Engineer: The target is a DUF86 domain-containing protein from Paraburkholderia: MRKKDLRTVDYVEHMLEAIRRIFEYTATLSWAQFEATSIVIDAVVRNFEVIGEAARNVMLEDPEFVAAHPEIPWQTVYGTRNRISHGYYAINTEVIWQTIQHDLHELQSALLQLKP

The starting nanobody, numbered sequentially along its chain, is: EVQLVESGGGLVQAGGSLRLFCAASGFTFRGYAMAWLRQAPGKRREWVADIGFLGRTRYADSVKDRFTISRDNAKNTVSLQMNSLKPEDTAIYFCARKLLPVIYGSGDIDELYDYWGQGTQVTVSS

The two are predicted to dock like this:
């Protein structure tokens, strides 16, 4: 086991914990409740940022692992931040909600199958 | 460069079938969710179906049980099988590459997608 394998395992675990928190925070909410609850929205946004940063760290520090696992959307997870315009846009709550309800489940499933 | 090229559109009678194809290049295709959207004349673009990078499918209610989205990671293609076509299905159909969340934005549904094809026309006559 290489030293970077231990760091990669930590980053993947950070992604999984952030996903678990997002699901925990939203599990009992309808769309209307989610849209209306700014403290939950803020917590969800923070955890998406954790997911993106962890993916970025894997891409920078362990490119061999990234190349070995093309089933994980590394570039998409990392690249979503490239579209944020500082100071001029609201949080995109509908897009976040759709991601939680559909795409985030696939990301979680793929990450659970990883063997660093 | 990322390219998405749709094909398979055309004129078909109501009740008929068409199969649309989207050829993808310039990126690691298997790692991306993909979608089909459509735009009828004078209407807003509407989501039709998407397929996740692990193959999970989702459909708009208006096409459920008639349309089937599929992907072939070996050929870098997404397909849309359209059965029991209705005049209401007449539109330009677009293939799009889906992003994971855009945390900040204008709320426009088109912000879910970063690359689009030029579209293929589907016309359903009665």
């Amino acid at each position: 086991m290489r030293k970077k394998d231990l760091r990669t395992v930590d980053y993947v675990e950070h992604m999984l914990e952030a996903i678990r928190r997002i699901f925990e925070y939203t599990a009992t909410l309808s769309w209307a409740q989610f849209e209306a609850t700014s403290i939950v929205i803020d917590a969800v946004v923070r955890n998406f940022e954790v997911i993106g940063e962890a993916a970025r760290n894997v891409m920078l520090e362990d490119p061999e692992f990234v190349a070995a696992h093309p089933e994980i959307p590394w570039q998409t997870v990392y690249g979503t931040r490239n579209r944020i315009s500082h100071g001029y846009y609201a949080i995109n709550t509908e897009v976040i909600w759709q991601t939680i309800q559909h795409d985030l489940h696939e990301l979680q499933s793929a990450l659970l199958q990883l063997k660093p | 460069e990322v390219q998405l090229v749709e094909s398979g559109g055309g004129l078909v009678q109501a009740g008929g079938s068409l199969r649309l194809f989207c050829a993808a290049s310039g990126f690691t295709f298997r790692g991306y969710a993909m979608a089909w959207l459509r735009q009828a004349p004078g209407k807003r673009r509407e989501w039709v179906a998407d397929i996740g990078f692990l193959g999970r499918t989702r459909y708009a209610d208006s096409v459920k049980d008639r349309f089937t989205i599929s992907r072939d990671n070996a050929k870098n293609t997404v397909s849309l099988q359209m059965n029991s076509l209705k005049p209401e299905d007449t539109a330009i159909y677009f293939c799009a590459r889906k992003l994971l969340p855009v945390i900040y934005g204008s709320g426009d549904i088109d912000e879910l997608y970063d690359y689009w094809g030029q579209g293929t026309q589907v016309t359903v006559s009665s």

Analyst: Every structure and binding outcome here is computed rather than measured.

Engineer: Evaluate Asp114Lys against the starting design, our first incumbent. Binder Asp114, in CDR3, has no steady contact with the target.

Analyst: It probably underperforms the incumbent, and no reliable bound pose emerges. The contacts don't explain why, though reversing the charge may disturb the base of the loop.

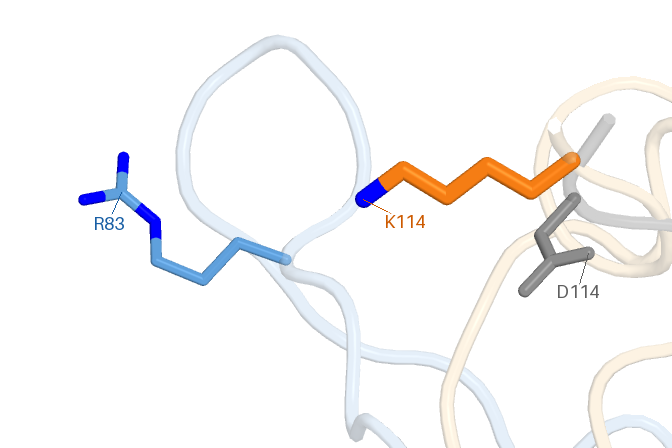
Asp114Lys is shown with target Arg83, with the old side chain gray, the new one orange and the target blue. Only one of the repeated predictions is pictured each time, with dashes for its possible hydrogen bonds; the text counts only contacts that most of the models share.

Engineer: Is Leu99Asn/Ile103His better, worse or the same? In CDR3, Leu99 grazes target Thr76, while Ile103 rests on target Val45, Phe48 and Ile96 and pairs backbone to backbone with Asn92.

Analyst: Predicted to be worse, with no dependable pose. Histidine may be too polar for that hydrophobic patch, but either edit could be responsible.

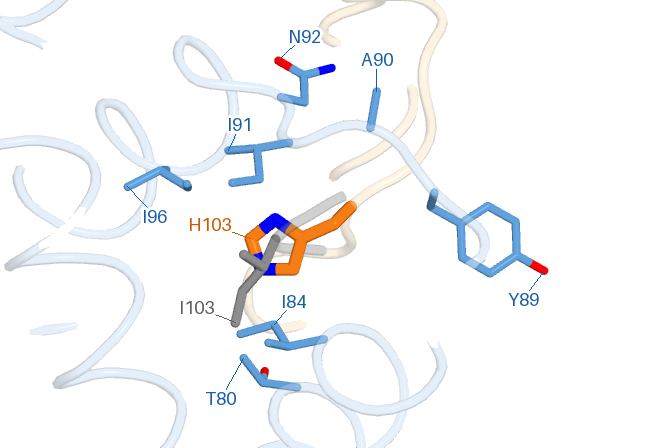
Ile103His is shown with target residues including Thr80, Ile84, Asn92 and Ile96.

Engineer: With Arg30Val/Gly31Phe in CDR1, would the binder hold on more firmly? Arg30 lies against target Pro70, and Gly31 brushes target Pro70 and Pro73.

Analyst: No, probably less firmly, and its placement becomes uncertain. Phenylalanine may crowd that target loop, or valine may lack arginine's reach.

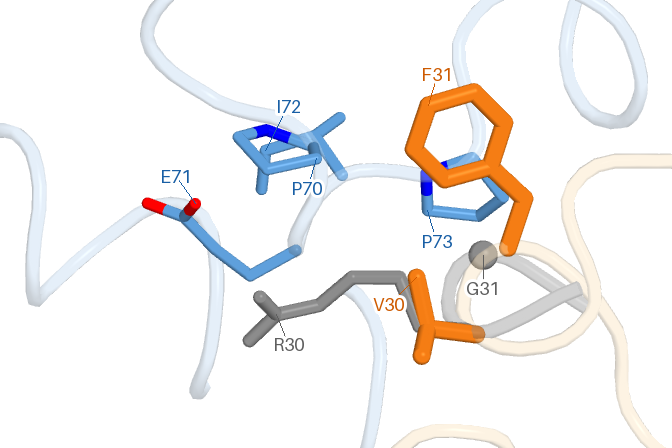
Arg30Val/Gly31Phe is shown with target Pro70, Glu71, Ile72 and Pro73.

Engineer: Does the Gly52Glu design bind more tightly than the incumbent? Gly52, in CDR2, only just reaches target Glu106.

Analyst: No, predicted binding is weaker, without a convincing pose. A plausible cause is added bulk and negative charge near the target's acidic Asp103 and Glu106.

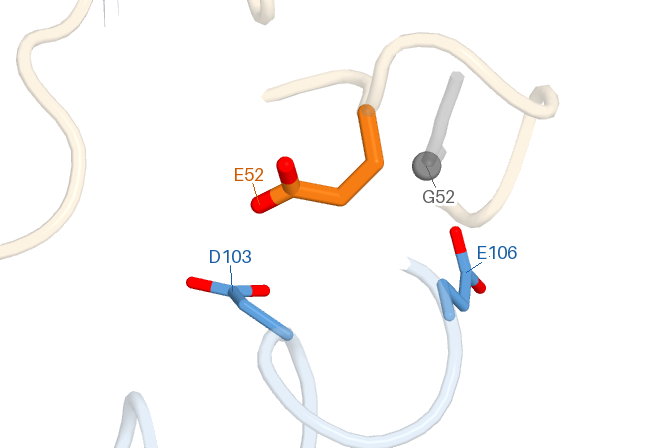
Gly52Glu is shown with target Asp103 and Glu106.

Engineer: Evaluate Ser106Leu. This CDR3 serine makes no lasting contact with the target.

Analyst: It probably matches the incumbent, so it isn't kept. Leucine finds no steady partner either, which may explain the tie. Nearby, binder Ile103 trades target Val45 for Ile84, and binder Tyr104 picks up target Ala90.

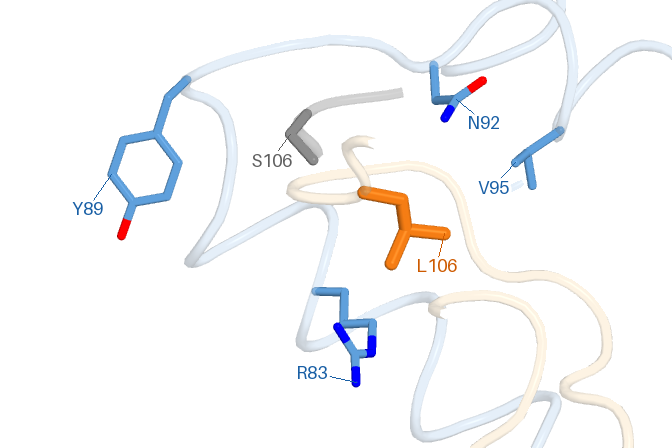
Ser106Leu is shown with target Arg83, Tyr89, Asn92 and Val95.

Engineer: Is Leu99Gln/Ile103Glu better, worse or the same? Binder Leu99 still skims target Thr76, and binder Ile103 sits on target Val45, Phe48 and Ile96.

Analyst: Worse, by prediction, and no pose is trustworthy. Burying a charge among nonpolar side chains is usually costly, so glutamate is a likely culprit, although the glutamine could contribute.

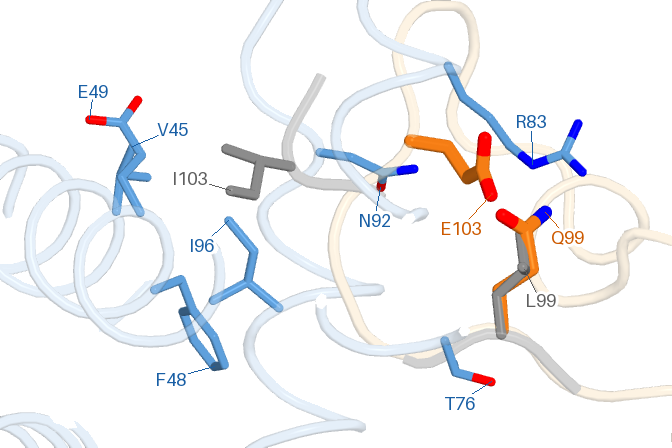
Leu99Gln/Ile103Glu is laid onto the earlier design's pose, with target residues including Val45, Phe48, Thr76 and Ile96.

Engineer: Would Thr28Trp/Asp50Tyr give a firmer hold? Thr28 in CDR1 lightly touches target Pro70, and Asp50 in CDR2 has no stable target partner.

Analyst: No, the expected hold is looser, with no clear bound arrangement. The large aromatic rings might disturb the binder's loops, but the contacts offer no explanation.

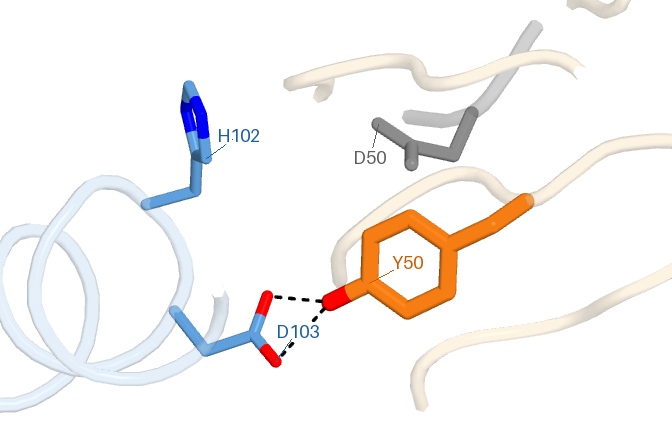
Asp50Tyr is shown with target His102 and Asp103.

Engineer: Does Gly107Asp tighten binding? Gly107, in CDR3, makes glancing contact with target Asn92 and Glu94.

Analyst: No, binding is modelled as weaker, and the pose is unresolved. Aspartate may repel target Glu94, or the loop may need glycine's flexibility.

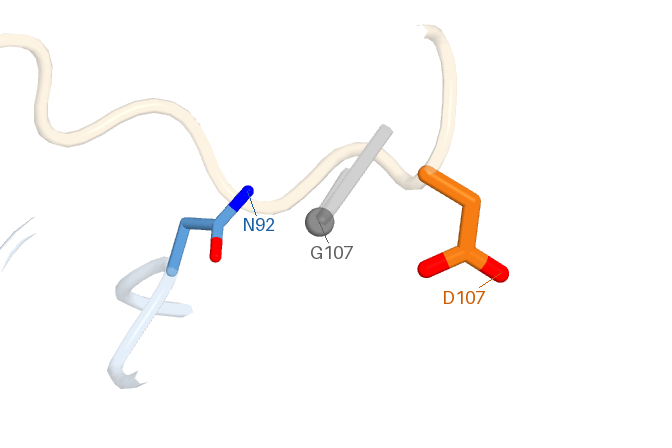
Gly107Asp is shown with target Asn92.

Engineer: Evaluate Ile103Leu. This is the CDR3 isoleucine that lies on target Val45, Phe48 and Ile96 and bonds to the backbone of Asn92.

Analyst: It probably outperforms the incumbent and takes its place. Leucine keeps target Phe48, Ile96 and the Asn92 bond, and exchanges Val45 for Thr80. The backbone of binder Gly107 gains a hydrogen bond to target Asn92, while binder Tyr104 leaves target Ile84. Leucine is similarly hydrophobic but branches farther from the backbone, which seems to fit this patch better.

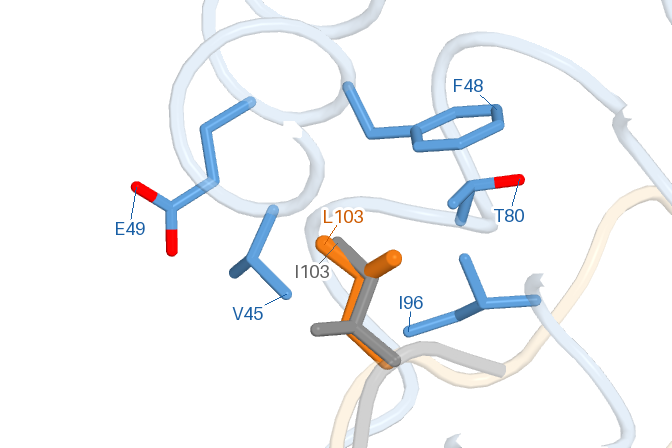
Ile103Leu is shown with target Val45, Phe48, Glu49, Thr80 and Ile96.

Engineer: On top of that, is Arg56Ser/Pro101Leu better, worse or the same? Arg56 in CDR2 leans on target Glu106 and hydrogen-bonds to it through the backbone. Pro101 in CDR3 meets target Thr80, Val95 and Thr99.

Analyst: Predicted to be far better, so both edits carry forward. Ser56 keeps the backbone bond and adds a side-chain hydrogen bond to target Glu106. Leu101 reaches target Phe48, Ile51 and Val77, and its backbone bonds to Thr80. Binder Gly107 loses its bond to target Asn92. A hydroxyl suits a carboxylate, and leucine plausibly fills nonpolar space between the helices, but neither edit can be credited alone.

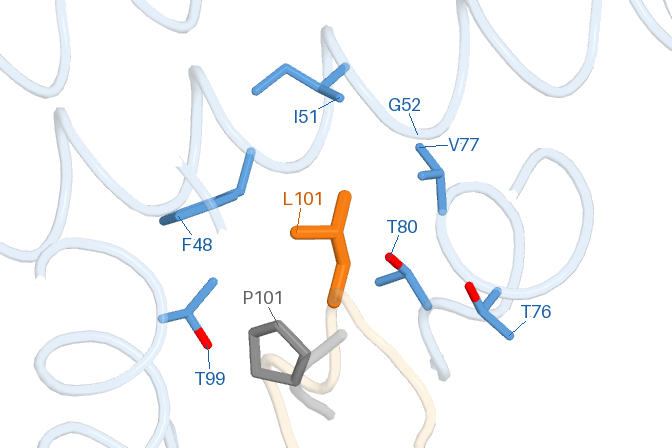
Pro101Leu is shown with target residues including Phe48, Ile51, Val77 and Thr80.

Engineer: With Gly105Ser, would the binder hold on more firmly? The backbone of this CDR3 glycine hydrogen-bonds to that of target Ala90.

Analyst: No, about as firmly in the prediction, and glycine stays. Serine gives up that bond for one to target Asn92, apparently an even trade.

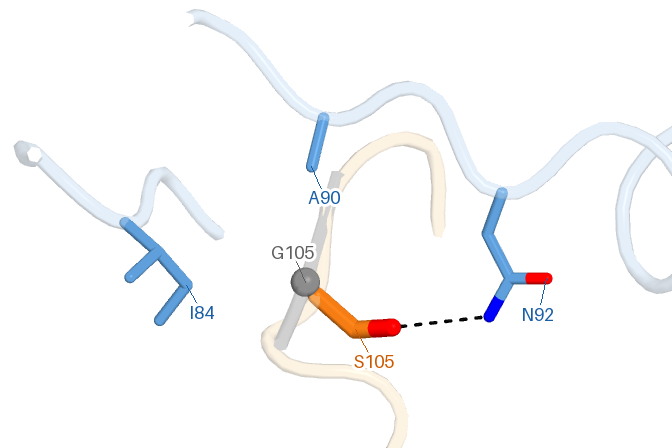
Gly105Ser is shown with target Ile84, Ala90 and Asn92.

Engineer: Does the Gly31Pro/Lys98Arg design bind more tightly? Gly31 in CDR1 skims target Pro70, Glu71 and Pro73, and Lys98 in CDR3 forms a salt bridge with target Asp103.

Analyst: Yes, it is predicted to bind more tightly and becomes the incumbent. Pro31 settles against target Pro73 and Arg98 keeps the salt bridge, though binder Thr28 loses its contact with target Pro70. Proline may offer a compact, rigid surface where phenylalanine was perhaps too large, and arginine pairs well with carboxylates. Either could supply the gain.

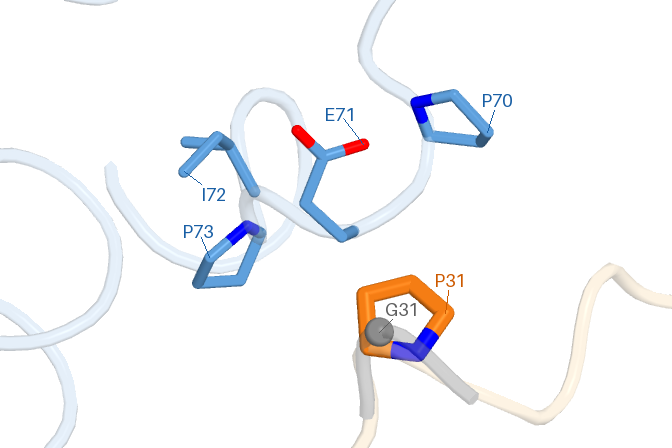
Gly31Pro is shown with target Pro70, Glu71, Ile72 and Pro73.

Engineer: Evaluate Gly52His against this incumbent. The CDR2 glycine still has only faint contact with target Glu106.

Analyst: It probably underperforms by a wide margin. Histidine presses against and hydrogen-bonds to target Asp103 and Glu106, and binder Leu99, Leu103 and Tyr104 pick up target Arg83, Thr80 and Ile84, respectively. However, binder Phe53 loses its backbone bond to target Glu106 and its contact with Ala110. The added bulk seems to shift CDR2, costing more than the new contacts return.

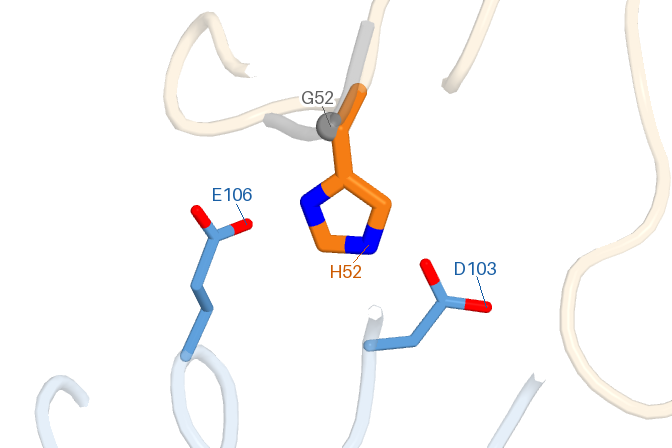
Gly52His is shown with target Asp103 and Glu106.

Engineer: Is Gly52Asn/Gly55Tyr better, worse or the same? In CDR2, Gly52 grazes target Glu106, and the backbone of Gly55 hydrogen-bonds to it.

Analyst: Far worse, as computed. Asn52 bonds to the backbone of target His102, but Tyr55 has no steady partner. Binder Phe53 loses target Pro73 and its backbone bond to Glu106. CDR1 shifts too: Thr28, Pro31 and Tyr32 gain target Pro70, Glu71 and Pro73, respectively, while Arg30 leaves Glu71. One or both glycines probably let CDR2 turn closely around target Glu106.

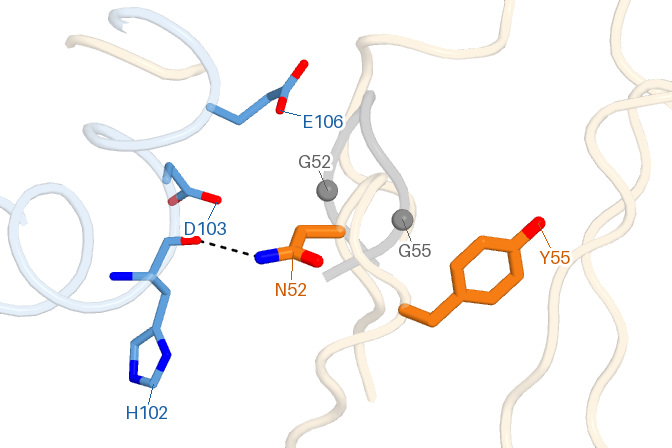
Gly52Asn/Gly55Tyr is shown with target His102, Asp103 and Glu106.

Engineer: Would Leu54Ala/Val102Gln give a firmer hold? Leu54 in CDR2 touches target Glu106 and bonds to it through the backbone. Val102 in CDR3 brushes target Thr80, Asn92, Val95 and Ile96.

Analyst: No, the predicted hold is less firm. Ala54 retains leucine's contacts, Gln102 brushes the same target residues except Ile96, and binder Leu100 gains target Val77. These small shifts don't explain the decline.

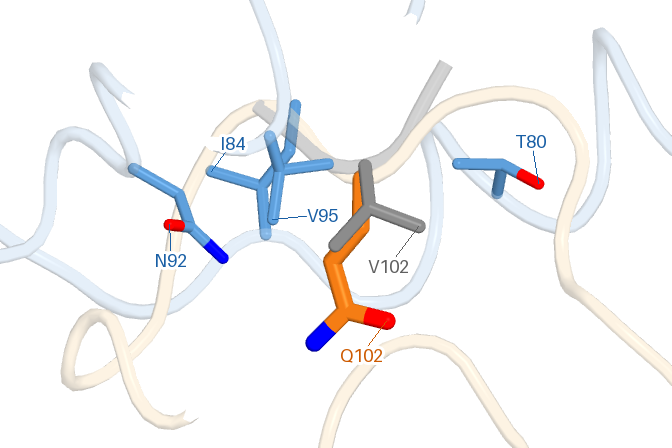
Val102Gln is shown with target Thr80, Ile84, Asn92 and Val95.

Engineer: Does Leu101His/Val102Thr tighten binding? In CDR3, Leu101 nestles against target Phe48, Ile51 and Val77, while Val102 lightly meets target Thr80, Asn92, Val95 and Ile96.

Analyst: No, predicted binding is much weaker. His101 leaves that hydrophobic cluster for target Thr99, and Thr102 only grazes target Thr80. Binder Leu100 gains target Val77, and binder Tyr32 loses target Thr76. Vacating the cluster is the likeliest cause, though the threonine may share the blame.

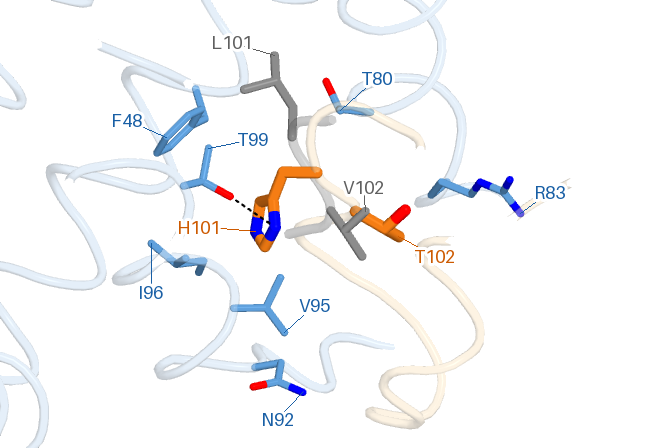
Leu101His/Val102Thr is shown with target residues including Phe48, Thr80, Val95 and Thr99.

Engineer: Which design is best overall?

Analyst: The one carrying Gly31Pro/Arg56Ser/Lys98Arg/Pro101Leu/Ile103Leu. It is predicted to bind far better than the start, with moderate confidence in the modelled interface. Its sequence is: EVQLVESGGGLVQAGGSLRLFCAASGFTFRPYAMAWLRQAPGKRREWVADIGFLGSTRYADSVKDRFTISRDNAKNTVSLQMNSLKPEDTAIYFCARRLLLVLYGSGDIDELYDYWGQGTQVTVSS

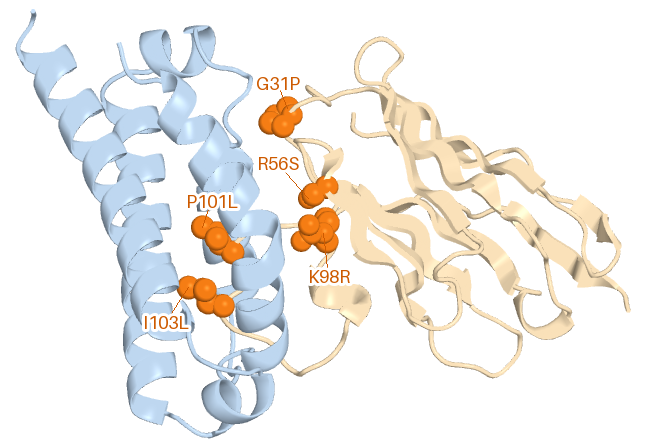
The whole final complex shows the target in pale blue, the binder in pale orange and the side chains that differ from the start as orange spheres.

Engineer: What does this target want from a binder?

Analyst: The predictions favor leucines at binder positions 101 and 103, covering the target's hydrophobic patch of Phe48, Ile51, Val77 and Ile96, with CDR3 backbone bonds to target Ala90 and Asn92. They also favor a close CDR2 turn around target Glu106, with backbone bonds from binder residues 53 to 56, glycines at 52 and 55, a serine at 56, and Phe53 against target Pro73 and Leu107. A positive side chain at binder 98 pairs with target Asp103, and a compact proline at 31 meets target Pro73. Of the retained edits, only Ile103Leu shows its benefit in isolation.

The predictions argue against added bulk at binder 52, aspartate at 107 and lysine at 114. With less certainty, since those edits come in pairs, they disfavor polar or charged side chains at 99 and 101 to 103. Overall, they favor a close nonpolar fit and intact backbone bonds to target Glu106 over simply adding contacts.